# Mutating a nanobody against a Persephonella gamma-glutamylcyclotransferase family protein

The target was a gamma-glutamylcyclotransferase family protein from Persephonella.

Target sequence: MTDHLFVYGTLKRGYRLHHYLKNSRFVSEGFVKGYRMYLVSWYPAVVKGDGIVYGEVYKIDERTLKIIDRVEDEGSLYVREIENVETEKGIIPCYIYIYRGKVEGLKEIKSGRF

Starting nanobody, numbered sequentially along the chain: QVQLVESGGGLVQAGGSLRLSCAASGSDLRYWRLGWYRQAPGKQREVVATSPSVVATNYADSVKGRFTISRDNDKNTVDLQMNNLKPEDTADYYCRAFDPAGPWGIEDYWGQGTQVTVSS

Predicted structure:
Amino acid sequence: MTDHLFVYGTLKRGYRLHHYLKNSRFVSEGFVKGYRMYLVSWYPAVVKGDGIVYGEVYKIDERTLKIIDRVEDEGSLYVREIENVETEKGIIPCYIYIYRGKVEGLKEIKSGRF
Amino acid sequence: QVQLVESGGGLVQAGGSLRLSCAASGSDLRYWRLGWYRQAPGKQREVVATSPSVVATNYADSVKGRFTISRDNDKNTVDLQMNNLKPEDTADYYCRAFDPAGPWGIEDYWGQGTQVTVSS
Repeated sequence: MTDHLFVYGTLKRGYRLHHYLKNSRFVSEGFVKGYRMYLVSWYPAVVKGDGIVYGEVYKIDERTLKIIDRVEDEGSLYVREIENVETEKGIIPCYIYIYRGKVEGLKEIKSGRF
Repeated sequence: QVQLVESGGGLVQAGGSLRLSCAASGSDLRYWRLGWYRQAPGKQREVVATSPSVVATNYADSVKGRFTISRDNDKNTVDLQMNNLKPEDTADYYCRAFDPAGPWGIEDYWGQGTQVTVSS
């Protein structure tokens, strides 16, 4: 269990879905190793792989977590996991949404930055 | 309002094929997450296949290699080609359209379903 969320795509500040985090506190920028990023549609997704994914860490409450589960279509399109995110404030265990689909034919975002 | 109408269900023998089609009206679903779900009697509804874009697809393990989801953004349709059907594929099949970025927040629409029965 954790009360932190790592976001790497359209939930980030300045992006289309960020308003779903309106009641959450920005904690730090950070990254996770062991993931690669792909473009799925107007939004990215990450899968296990030999890359690095960069993003933002937010402190969230249970209500926000339920909303983000709906936004990410958890259990259908994405699955929610816990990963150790490396930040300037140390390692923070965070929820992360991992794509359930195949990435064959999708454009890789090799920088790991959306 | 978005409306989704499924067609193509029916009775088929094991090993056979069916193609389900879902016609959408009321909005352009080009950037929506589209999918097919199913519910067998006494079971929870489960994802069968999703198409977040023309090129991106995801399948349940139980249907990989047998089912293919495809979408036609010009016709506003999403289809499910079902090959090598098994009795355990018997269920009501539902089309779904989902958009988390709608002007009113999350938009989530379902069709009324089409029945698929696979006899042994």

All structures and binding effects described here came from computation rather than measurement.

## Trial 1: R33→Q + N58→G

Predicted affinity fell sharply with R33→Q + N58→G, and the starting design remained the running best. Binder R33 in CDR1 had hydrogen-bonded to target Y43 and the V71 backbone, and binder N58 in CDR2 to the backbone of target S76. The variant could not be placed reliably, perhaps because the shorter replacements could not sustain those bonds.

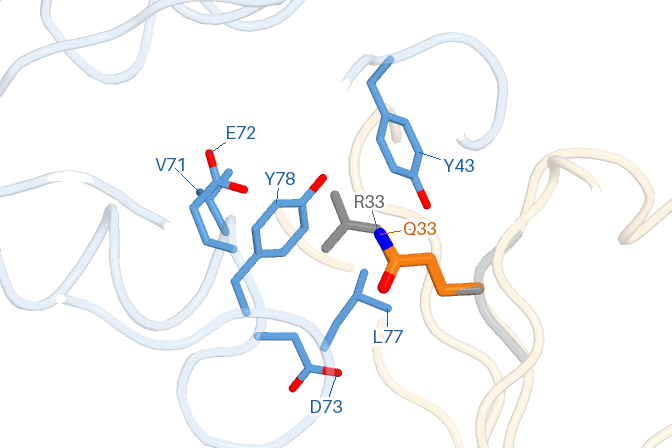
R33→Q laid onto the earlier pose, with the old side chain gray, the new one orange, and target residues including Y43, V71 and L77 blue. In every panel, a dashed line is a polar contact in that particular model; a bond that most other predictions lack is treated as absent in the text.

## Trial 2: Y31→S + A101→Y

Computed binding went up with Y31→S + A101→Y, which became the running best. In CDR3, alanine 101 had touched target R16 and W42. Tyrosine also reached target L17 and Y43 and hydrogen-bonded to T10. In CDR1, serine 31 lost the former tyrosine's packing and backbone bond with target W42. Filling the partly aromatic site around binder 101 may have outweighed that loss, but neither mutation was tested alone.

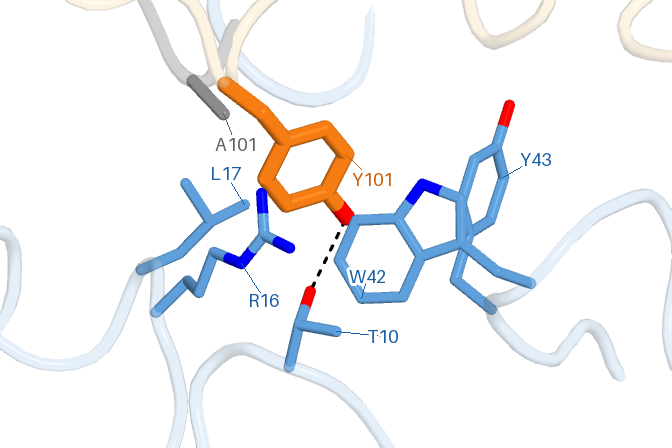
A101→Y among target T10, R16, L17, W42 and Y43.

## Trial 3: P52→V + Y101→E

P52→V + Y101→E scored far below the running best. Valine 52 in CDR2 kept proline's contact with target L77 and added V40 and Y43. Glutamate 101 retained only target R16 and L17. Despite the nearby arginine, a carboxylate was probably a poor substitute for a ring beside nonpolar side chains.

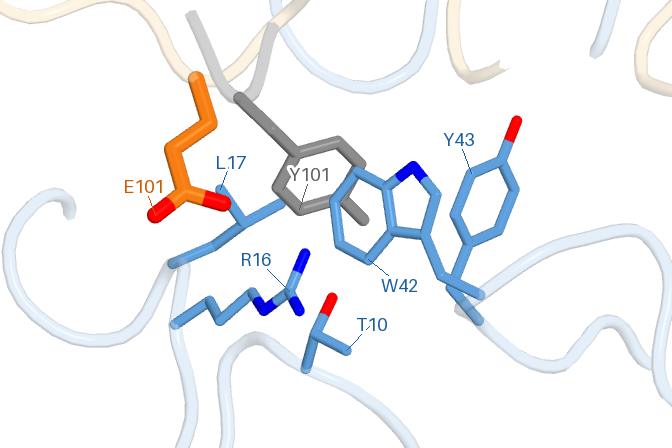
Y101→E beside target T10, R16, L17, W42 and Y43.

## Trial 4: S31→R + N58→R + R96→Y

S31→R + N58→R + R96→Y was predicted to be strongly deleterious, and no dependable complex emerged. It removed binder R96, the salt-bridge partner of target D73, and binder N58, which had bonded to target S76. Either loss, or crowding by the new arginines, could have been responsible.

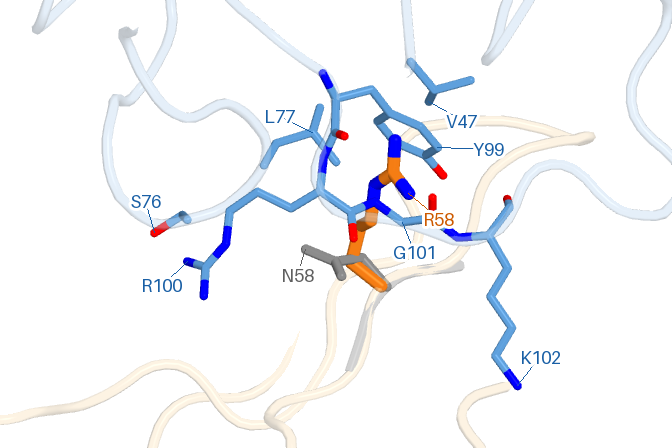
N58→R superimposed on the earlier pose, near target S76, Y99, R100 and G101.

## Trial 5: Y101→A + I106→V

Predicted affinity decreased with Y101→A + I106→V. Alanine 101 gave up target T10, L17 and Y43. Valine 106 in CDR3 preserved isoleucine's packing against target R70 and V71, and its backbone gained a hydrogen bond to target Y20. The gains apparently did not make up for the missing ring.

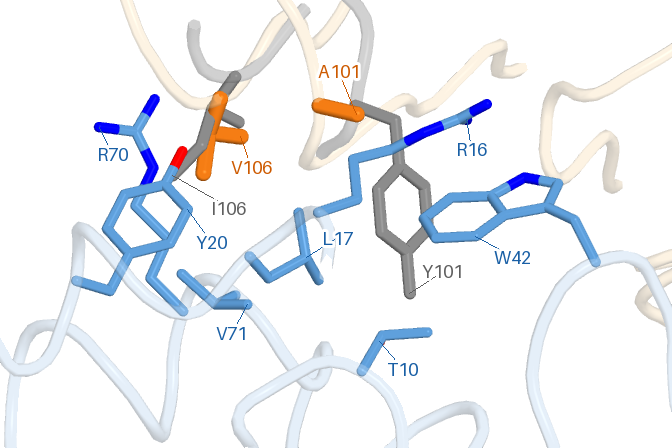
Y101→A + I106→V with target R16, Y20, W42, R70 and V71.

## Trial 6: R33→K + F98→E + I106→V

With R33→K + F98→E + I106→V, computed binding went down steeply, and the binding mode was uncertain. Binder F98 had rested against target D73, so glutamate may have brought two negative charges together. Lysine 33 kept arginine's charge but lacked its flat, multiply hydrogen-bonding tip, which may have suited target Y43.

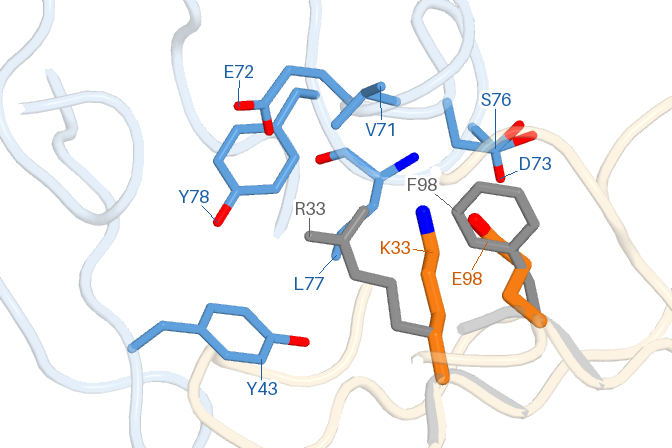
R33→K + F98→E overlaid on the earlier pose, near target Y43, E72, D73 and L77.

## Trial 7: P52→L + Y101→G + I106→P

P52→L + Y101→G + I106→P was predicted to be about neutral and was not kept. Where proline 52 had touched only target L77, leucine also reached V40 and Y99, and its backbone bonded to target S41. Glycine 101 made little contact, while proline 106 lay against target Y20, R70 and V71. Better CDR2 packing may have offset the loss of tyrosine.

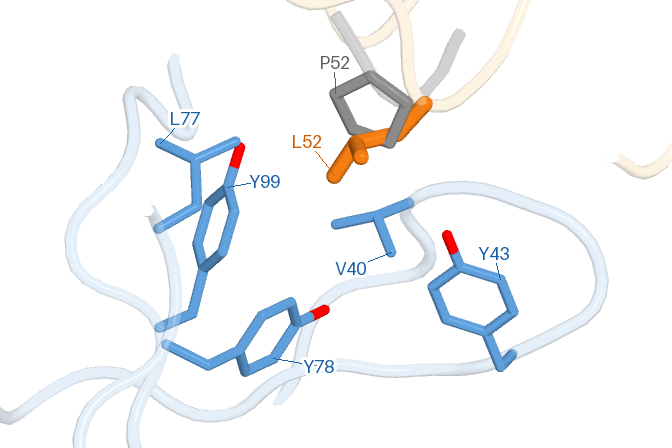
P52→L among target V40, Y43, L77, Y78 and Y99.

## Trial 8: F98→K + W104→D + I106→V

A large fall in predicted affinity followed F98→K + W104→D + I106→V. Binder W104 had made no lasting target contact, whereas binder F98 had met target D73. Lysine might have been expected to pair with that aspartate, yet no trustworthy pose resulted. The ring may have mattered more than a complementary charge.

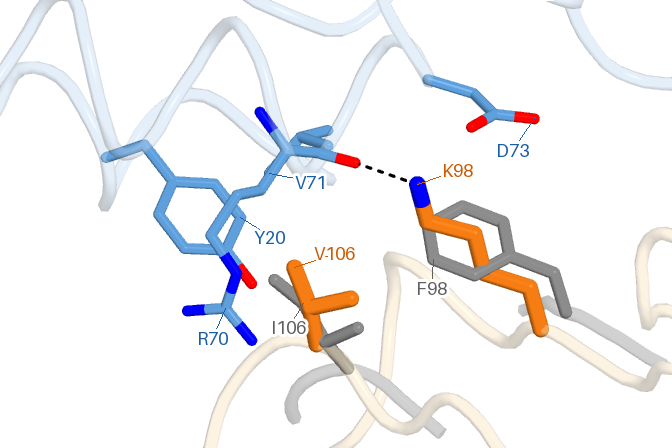
F98→K + I106→V near target Y20, R70, V71 and D73.

## Trial 9: S53→Y + A56→M

S53→Y + A56→M scored far below the running best and left the nanobody's position unresolved. Binder S53 had hydrogen-bonded to the backbone of target V40, and binder A56 had sat against target V40 and L106. This closely fitting stretch of CDR2 probably lacked room for larger side chains.

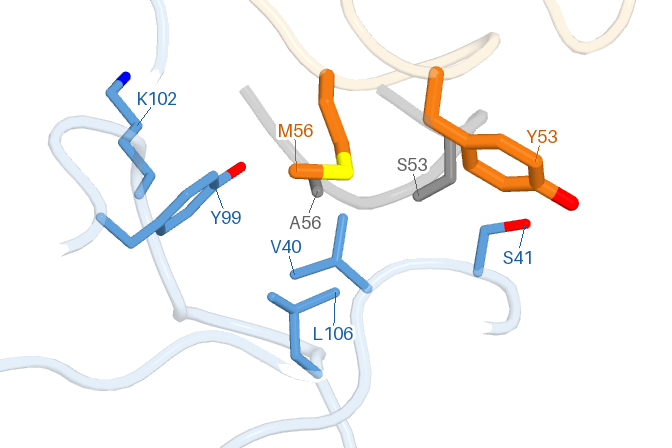
S53→Y + A56→M beside target V40, S41 and L106.

## Trial 10: T57→S + Y101→W

Predicted affinity decreased greatly with T57→S + Y101→W. Tryptophan 101 touched the same target residues as tyrosine but lacked the hydrogen bond to T10. Serine 57 lost threonine's backbone bond to target Y99, and neighbouring binder A56 lost its packing. Either loop could have accounted for the decline.

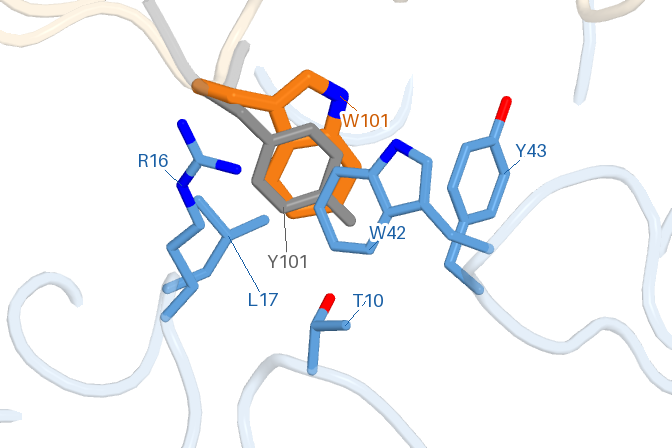
Y101→W among target T10, R16, L17, W42 and Y43.

## Trial 11: P52→H + T57→L

P52→H + T57→L was predicted to be deleterious. Histidine 52 added target V40, Y43 and Y99 to proline's contact with L77, and the backbone bond at binder 57 moved from target Y99 to K102. The contacts did not clearly explain the result, although burying a polar imidazole may have carried a cost.

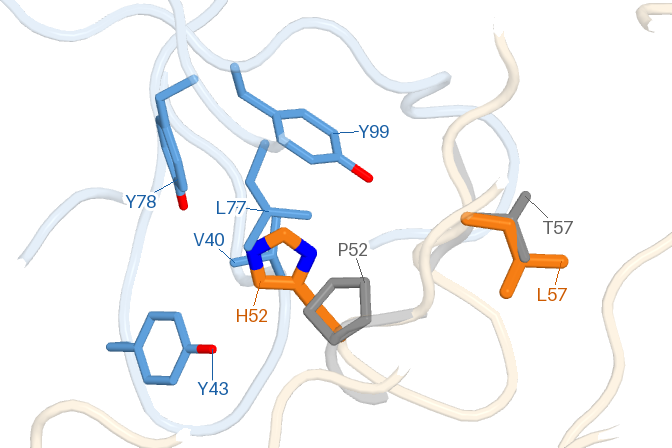
P52→H + T57→L with target V40, Y43, L77 and Y99.

## Trial 12: F98→Y + Y101→A + I106→V

Computed binding went down sharply with F98→Y + Y101→A + I106→V. Only F98→Y distinguished this variant from that of trial 5, implicating the added hydroxyl in the larger fall. Tyrosine 98 still touched target D73 and gained hydrogen bonds to the target backbone at R70 and V71. Those bonds may not have repaid the cost of stripping water from the hydroxyl.

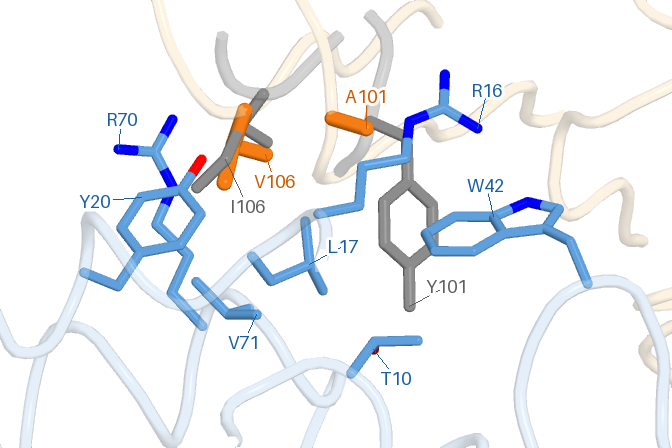
Y101→A + I106→V beside target R16, Y20, W42, R70 and V71.

## Trial 13: P52→Y + N58→Y

Predicted affinity fell steeply with P52→Y + N58→Y. Both rings found packing around target L77, but binder 58 lost its hydrogen bond to target S76, as did binder framework residue Y37. Binder R33 also stopped packing against target Y43 and L77, suggesting that the added bulk disturbed its surroundings.

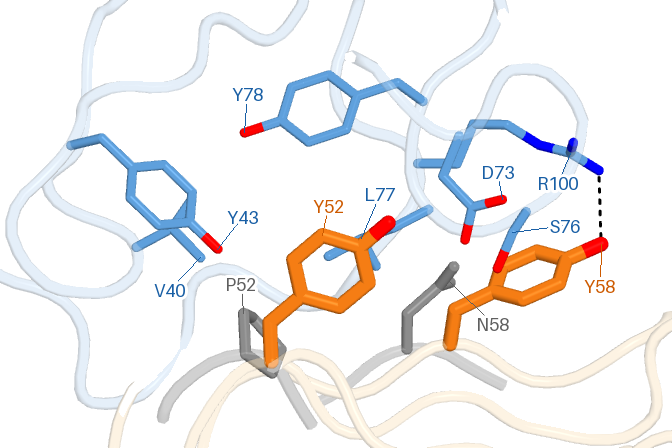
P52→Y + N58→Y among target V40, S76, L77, Y78 and R100.

## Trial 14: R33→F + S53→M + Y101→M

R33→F + S53→M + Y101→M was predicted to be highly deleterious. The replaced binder residues had hydrogen-bonded to target Y43, V40 and T10, respectively. Nonpolar side chains were unlikely to replace those bonds, though the modelled complex was too uncertain to show new contacts.

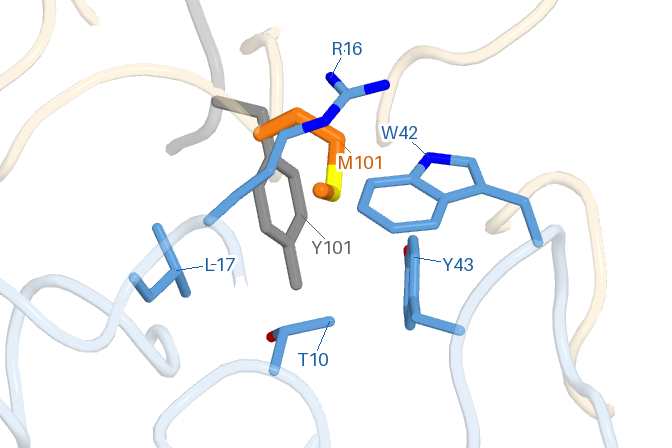
Y101→M placed on the earlier pose, near target T10, R16, L17, W42 and Y43.

## Trial 15: P52→L + Y101→A + W104→D

Predicted affinity rose with P52→L + Y101→A + W104→D, and all three mutations joined the running best. Leucine 52 again spanned target V40, L77 and Y99, with a backbone bond to target S41. Alanine 101 kept only target R16 and W42, but binder S31 gained a backbone bond to target W42, and binder T50 and N58 closed against target L77.

Since Y101→A had accompanied declines in variants lacking L52, leucine plausibly compensated for it. Binder 104 had no persistent contact before or after, leaving its role unexplained.

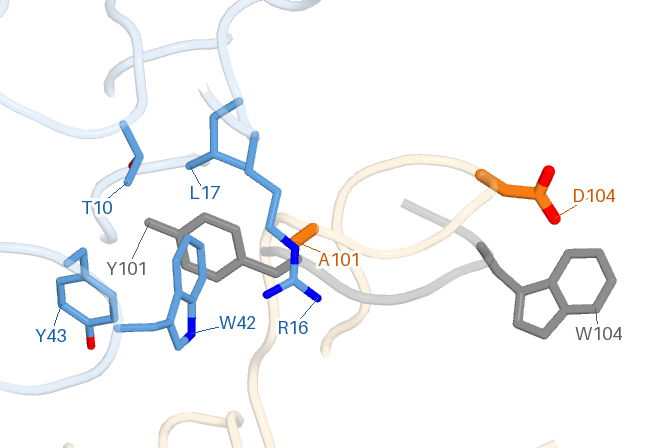
Y101→A + W104→D with target T10, R16, L17, W42 and Y43.

## Trial 16: S31→G + R96→Y

S31→G + R96→Y scored far below the new running best. Glycine 31 preserved the backbone bond to target W42, but tyrosine 96 lost arginine's salt bridge to target D73 and found no stable partner. The missing charge pair was the likelier cause, consistent with trial 4, although glycine's flexibility may have contributed.

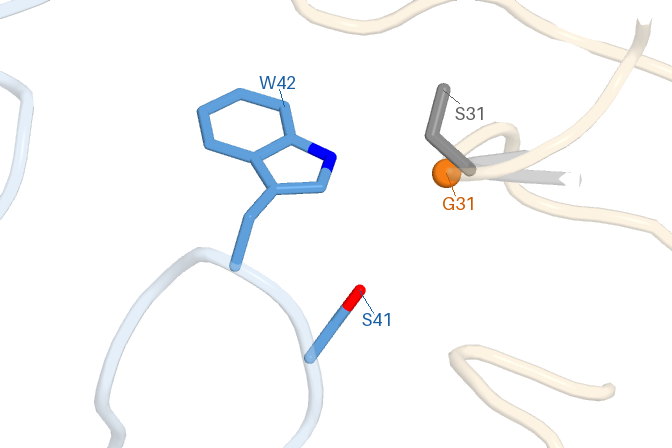
S31→G beside target S41 and W42.

## Trial 17: L29→V + I106→V

Predicted affinity increased with L29→V + I106→V, and both mutations were kept. Binder 29 in CDR1 made no sustained target contact in either form. Valine 106 retained isoleucine's contacts with target Y20, R70 and V71. Elsewhere, binder P100 reached target W42, and binder D108 formed a salt bridge with target R70, so the benefit may have come indirectly from CDR3 settling.

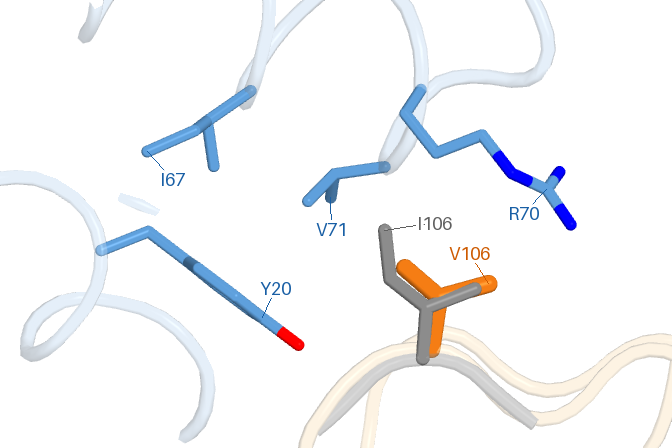
I106→V near target Y20, I67, R70 and V71.

## The final design

The trial 17 variant was the best overall, carrying L29→V + Y31→S + P52→L + W104→D + I106→V, with position 101 back at alanine. Its predicted affinity was far above that of the starting nanobody, and its interface was modelled with confidence.

Final sequence: QVQLVESGGGLVQAGGSLRLSCAASGSDVRSWRLGWYRQAPGKQREVVATSLSVVATNYADSVKGRFTISRDNDKNTVDLQMNNLKPEDTADYYCRAFDPAGPDGVEDYWGQGTQVTVSS

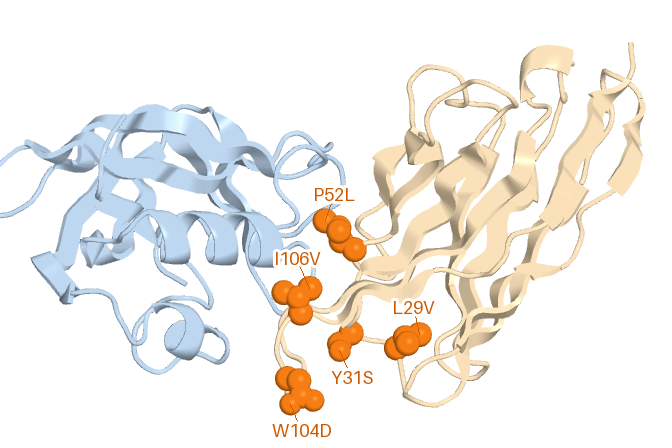
The whole final complex, with the target pale blue, the binder pale orange and side chains that differ from the start as orange spheres.

## What this target wants from a binder

Because mutations came in groups, most preferences at single positions were inferred. In CDR2, the predictions favored leucine at binder 52 against target V40, L77 and Y99, small residues at binder 53 and 56, and a hydrogen-bonding asparagine at binder 58. They also favored keeping two binder arginines, R33 for target Y43 and R96 for target D73.

In CDR3, they favored phenylalanine at 98 and a compact nonpolar side chain at 106, with binder P100 against target L17, W42 and V71 and binder D108 paired with target R70. Tyrosine suited binder 101, but alanine sufficed alongside binder L52 and D104. Serine was enough at binder 31, which bonded through its backbone.

The predictions disfavored variants that replaced either arginine, put a charge or hydroxyl at binder 98, placed glutamate, methionine or tryptophan at binder 101, or added rings to CDR2. Extra contacts alone did not ensure higher predicted affinity.